Student: A tyrosine sits on a strand in this site, among several hydrophobic residues. What is the protein?

Its sequence is: KIKGCNFHESKLDYFNENISSDTHECTLHAYENDIIGFNCLETTHPNEVEVEVEDAEIYLQPENCFNNVYKGLNSVDITTILKNAQTYNINNKKTPTFLKIPPYNLLEDVEISCQCTIKQVVKKIKVIITKNDTVLLKRE

The starting minibinder is: GSSSLSKEEEKYFDAVLKQILKIGKQNGLESVTEEAVEKKIEKLKKKSSLKAAFNFYVSFILALQNPDEELKKLFSQ

The two are predicted to dock like this:
């Protein structure tokens, strides 16, 4: 299953976390080779593209999550944190969006986040990319 | 069975196919060929379910965790 935050009301069997409509924030811990997912929009099918949700009230921050993510208050390219990170989206849709965590070498945990706003309701994903073990990894 | 998909449903299956091929090319995954993906997509169209297409796409994304082993399973009958 995908280690991810599904804020859509429909339960999706492939997410390990299906978030209730009352919850506004989901926090995950991630390691190398994890696939992280974020879904806050209803539209997973072409027919749902025409569901009337006002476009001015649907937005993703940063717009290209997970290509860009917040680190603290700054929007940064994910590759500045995870050099070889890969992201995947379906059909030019903003969500669901996926991030594959590459091999990395971090001396401290790094928190990244994205948020999605629909009709003034904000849903936020936080991903804590867990530092490597304190043993010197360069000996590999 | 025969396909009874709407034009919008056909467009969605095509979008899934194209995205999988794009990811395969970006990752140098030789097993992700147009022939293999098209064969699988045509099989899924017989189910006449956009959810099946989406589930296949998510399964493909998950397979990227271990592509040498999992892609073969994904594209098998």
């Amino acid at each position: 299953k995908i280690k991810g935050c599904n804020f859509h009301e429909s339960k999706l069997d492939y997410f390990n976390e299906n978030i209730s409509s009352d919850t506004h924030e989901c926090t995950l811990h991630a390691y190398e080779n994890d696939i992280i997912g974020f879904n806050c929009l209803e539209t997973t099918h072409p027919n749902e593209v025409e569901v009337e949700v006002e476009d001015a009230e649907i937005y993703l921050q940063p717009e290209n999550c997970f290509n860009n993510v917040y680190k603290g208050l700054n929007s940064v390219d994910i590759t500045t944190i995870l050099k070889n990170a890969q992201t995947y989206n379906i059909n030019n849709k903003k969500t669901p969006t996926f991030l594959k965590i590459p091999p990395y070498n971090l001396l401290e945990d790094v928190e990244i986040s994205c948020q999605c706003t629909i009709k003034q309701v904000v849903k936020k994903i936080k991903v804590i990319i867990t530092k490597n073990d304190t043993v010197l990894l360069k000996r590999e | 069975g025969s396909s009874s998909l709407s034009k919008e449903e056909e467009k969605y299956f095509d979008a899934v196919l194209k995205q999988i091929l794009k990811i395969g090319k970006q990752n140098g995954l030789e097993s992700v060929t147009e022939e293999a993906v098209e064969k699988k997509i045509e099989k899924l169209k017989k189910k006449s379910s956009l959810k099946a297409a989406f589930n296949f796409y998510v399964s493909f994304i998950l397979a990227l965790q271990n592509p040498d082993e999992e892609l073969k399973k994904l594209f098998s009958q």

Tutor: It is a 6-Cys domain of Plasmodium falciparum gametocyte surface protein P230. That tyrosine is Y88, met by binder helices 1 and 3. All structures and shifts in binding here are computed, not measured.

Student: What about V16→N + L50→Y + K51→Q + L62→M? V16 in helix 1 has no steady contact; in helix 3, L50 touches target H45, K51 grazes it, and L62 meets target K1 and I2.

Tutor: Predicted affinity is lower. The binder docks differently, with hydrogen bonds from N16, Y50 and Q51 to target Y88, D13 and L12 respectively, and M62 near target Y88. These apparently cannot replace the original fit.

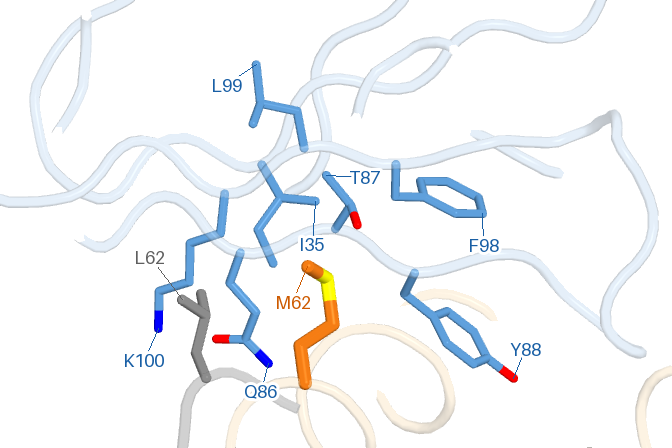
L62→M near target I35, Y88 and K100, with the old side chain gray, the new orange and target residues blue. The close-ups each come from a single predicted structure, whose polar contacts are dashed; a bond that most other predictions lack is treated as absent in the text.

Student: And A15→L + I23→V? These helix 1 residues rest against target N91 and Y88 respectively.

Tutor: This mutant is far less likely to bind, by the model, and has no reliable placement. Leucine may crowd the interface, or valine may fall short of Y88.

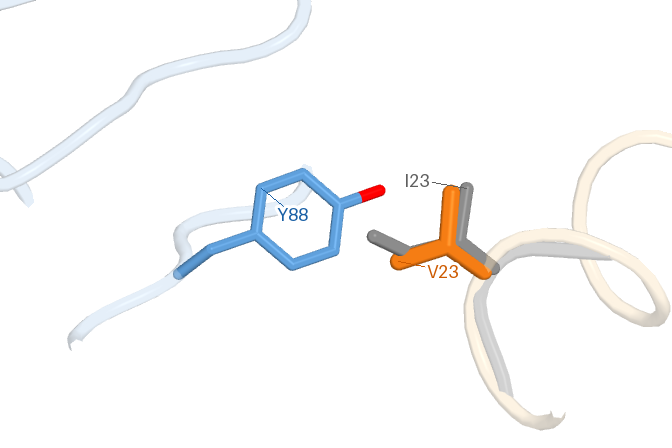
I23→V beside target Y88.

Student: L50→Y + Y57→V? L50 touches target H45; Y57, also in helix 3, touches target I90 and hydrogen-bonds to N89's backbone.

Tutor: Predicted affinity is about the same. Y50 covers target H45 and P46, perhaps offsetting the lost hydrogen bond, while V57 still reaches I90.

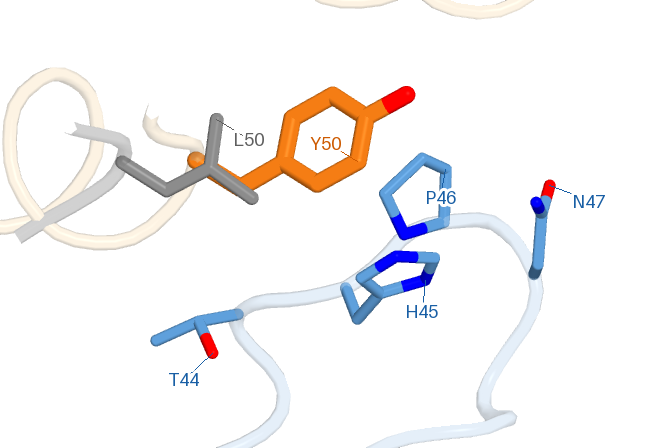
L50→Y near target H45 and P46.

Student: V58→F, where helix 3 meets target Y14?

Tutor: The modelled interaction gets stronger, making this the current lead. F58 reaches both target Y14 and F98, so its larger ring probably fills space between those aromatics.

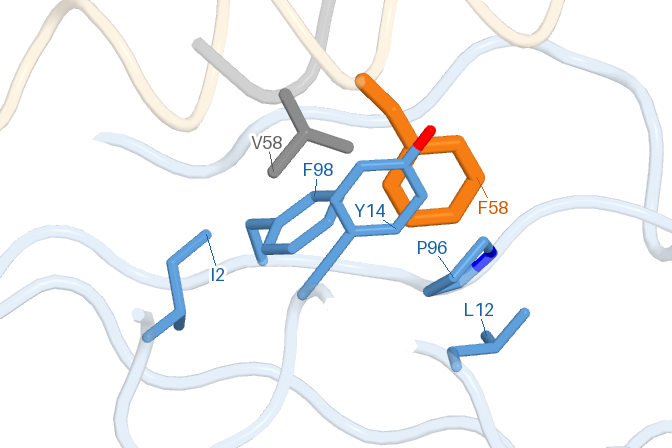
V58→F near target Y14 and F98.

Student: N55→W + Y57→K + F58→Q + L64→M, along helix 3? On the target, N55 grazes Y14, Y57 touches I90, F58 spans Y14 and F98, and L64 meets I35 and Y88.

Tutor: It is far inferior by the score, with no dependable docking. Putting polar side chains where two aromatics cover hydrophobic surface is a plausible cause, though no change is isolated.

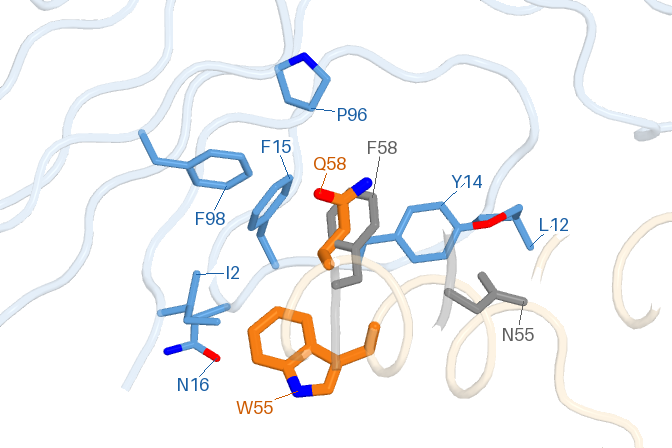
F58→Q + N55→W near target Y14 and F98.

Student: S2→L, in a binder loop without steady target contact?

Tutor: By the score, it ties with the current lead. Leucine finds no partner either, and contacts gained elsewhere bring no evident benefit.

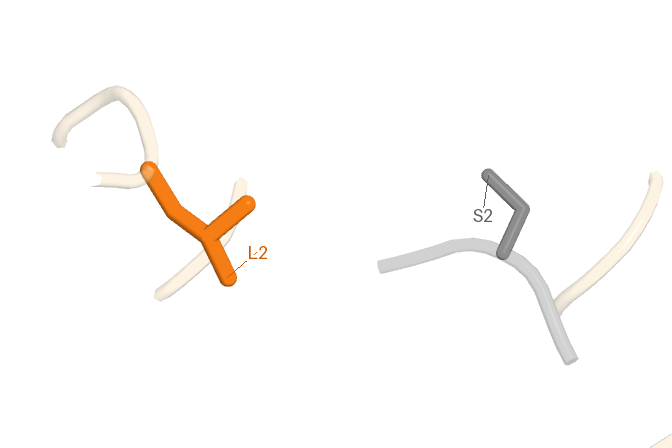
S2→L, with no target residue close enough to draw.

Student: Y12→N + V16→M? Both helix 1 residues lie against target I90.

Tutor: The modelled interaction holds roughly steady. N12 only brushes target I90 and N91, but M16 keeps I90 covered, which may suffice.

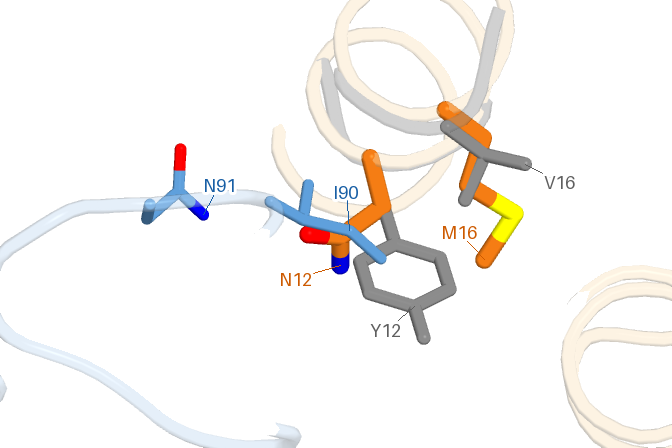
Y12→N + V16→M near target I90 and N91.

Student: L17→K + Q19→L + Q26→D + F58→V? In helix 1, L17 has no steady partner, Q19 touches target I90 and hydrogen-bonds to N89's backbone, and Q26 grazes target Q86 and Y88. F58 spans target Y14 and F98.

Tutor: Predicted affinity hardly moves. V58 reaches both aromatics here, and L19 lies against N89 and I90, possibly trading a hydrogen bond for packing.

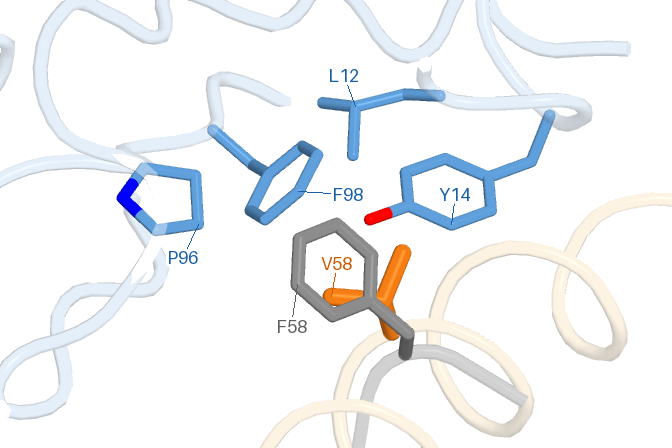
F58→V near target Y14 and F98.

Student: E8→K + Q19→A? E8 in helix 1 sits near the like-charged target E52, and Q19 bonds to target N89.

Tutor: It is about as likely to bind, by the model. K8 has no steady partner and A19 only skims N89; relieved repulsion might balance the lost bond.

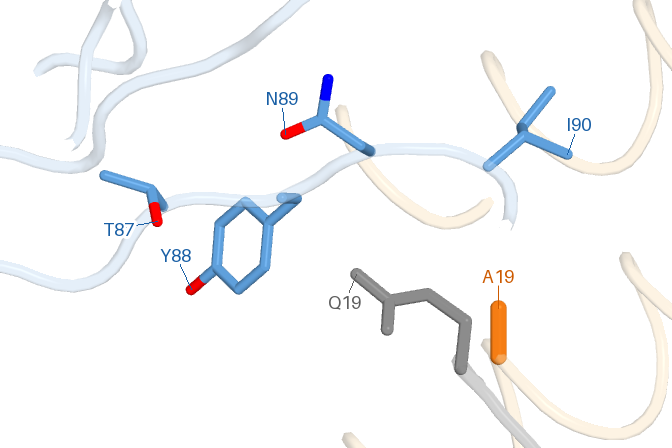
Q19→A near target N89 and I90.

Student: Q19→D + Q26→T + F58→Y + I61→M? The first three contact target N89, Q86 (lightly) and Y14; I61 in helix 3 nestles among target I2, I35, Y88 and F98.

Tutor: Predicted affinity is far lower, and no trustworthy pose emerges. Flexible methionine or an added hydroxyl may suit this hydrophobic patch poorly, but any of the changes could contribute.

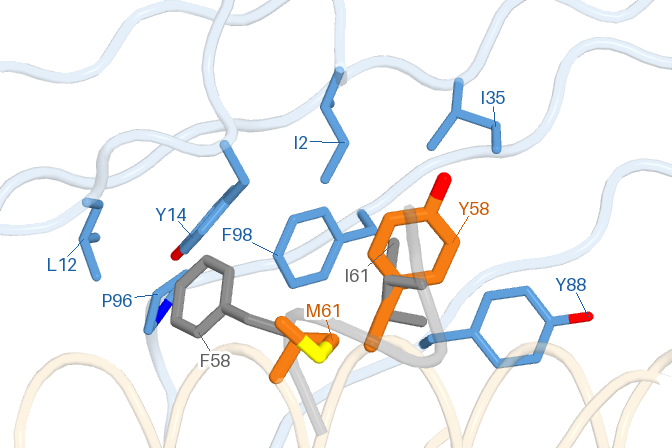
F58→Y + I61→M near target Y14, I35, Y88 and F98.

Student: L62→W? The leucine touches target K1, I2 and Y14.

Tutor: The modelled interaction gets much weaker. The binder adopts another pose, with W62 against target N84, suggesting that tryptophan is too bulky for the original spot.

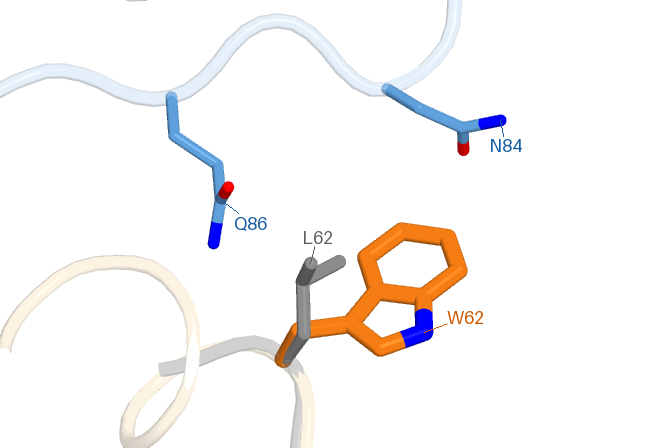
L62→W near target N84 and Q86.

Student: Q19→L + Q26→H + N27→S + F58→L? N27 in helix 1 hydrogen-bonds to target Q86 and K100; the others still contact target N89, Q86 and Y14.

Tutor: This mutant is inferior by the score. The pose shifts, and S27 and H26 merely graze Q86, although L19 and L58 retain their neighbours. Losing N27's hydrogen bonds may contribute.

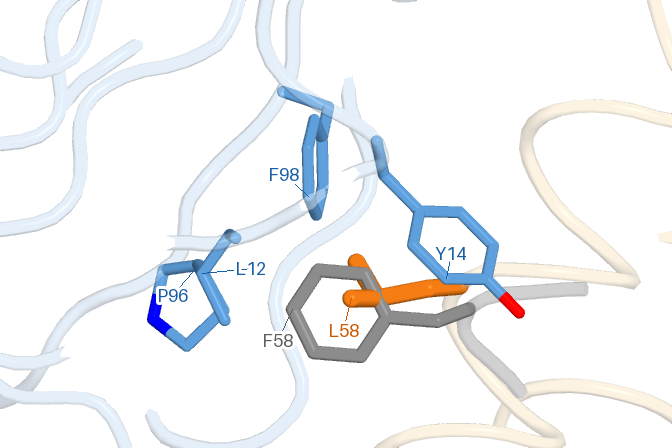
F58→L near target Y14 and F98.

Student: F58→V + L62→I? F58 covers target Y14 and F98, and L62 meets target K1, I2 and Y14.

Tutor: Predicted affinity is higher, and this becomes the current lead. V58 touches Y14, while I62 touches I2 and Y14. Restoring valine leaves L62→I as the only difference from the start, so it accounts for the gain over that design. Its branching may fit better, though the contacts don't show why.

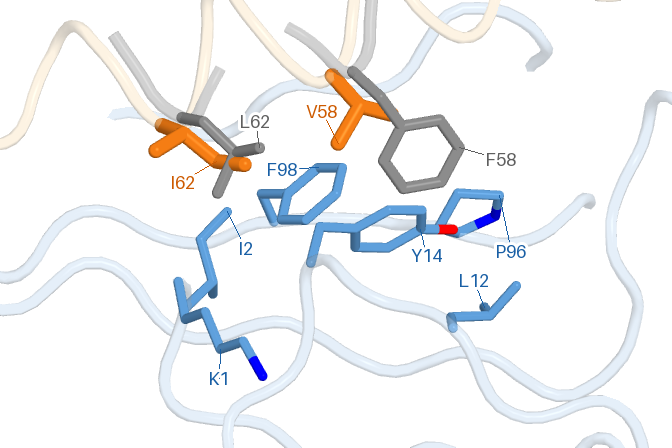
F58→V + L62→I near target I2, Y14 and F98.

Student: A15→F + F54→I? A15 grazes target I90, while F54 in helix 3 lies against target Y14, E42, T44 and P96.

Tutor: By the model, binding is far less likely, and the placement is uncertain. Removing a well-surrounded ring, adding bulk at binder position 15, or both could be responsible.

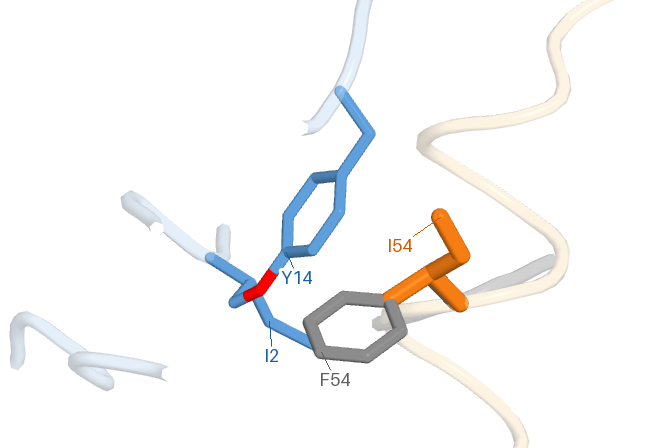
F54→I near target I2 and Y14.

Student: S2→L + E8→K + Q19→A + E42→N? Q19 contacts target N89 and I90; binder S2, E8 and helix 2's E42 lack steady partners.

Tutor: It is superior by the score and is carried forward. K8 forms a salt bridge with target E50, while the other three make no steady contact. That bridge may help, but the credit is unclear: S2→L and E8→K + Q19→A make little difference on the previous lead.

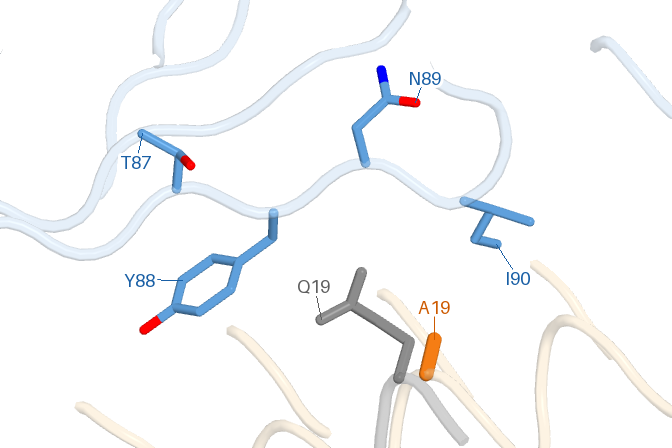
Q19→A beside target N89 and I90.

Student: Which design is best overall?

Tutor: That last mutant, with predicted affinity far higher than the start and a moderately confident interface. It carries S2→L + E8→K + Q19→A + E42→N + L62→I.

Its sequence is: GLSSLSKKEEKYFDAVLKAILKIGKQNGLESVTEEAVEKKINKLKKKSSLKAAFNFYVSFIIALQNPDEELKKLFSQ

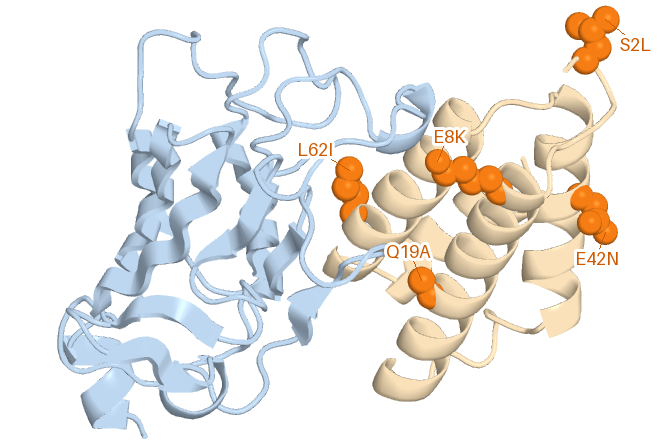
The final complex, with the target pale blue, the binder pale orange and side chains that differ from the start as orange spheres.

Student: So what does this target want from a binder?

Tutor: The predictions favor a closely fitted hydrophobic face on helix 3. Aromatic F54 meets target Y14, I90 and P96; branched I61 meets target I35, Y88 and F98; and I62 meets target I2. Binder I23 and L64 cover target Y88, and position 58 accepts valine or phenylalanine.

Around that core, they favor keeping the amides N27 and Q65, which hydrogen-bond to target Q86 and N33, and possibly a lysine near target E50. They disfavor tryptophan at binder position 62. Bulk at 15, polar replacements at 57 and 58, and replacing I23, F54 or I61 also look risky, though that evidence comes only from combined changes.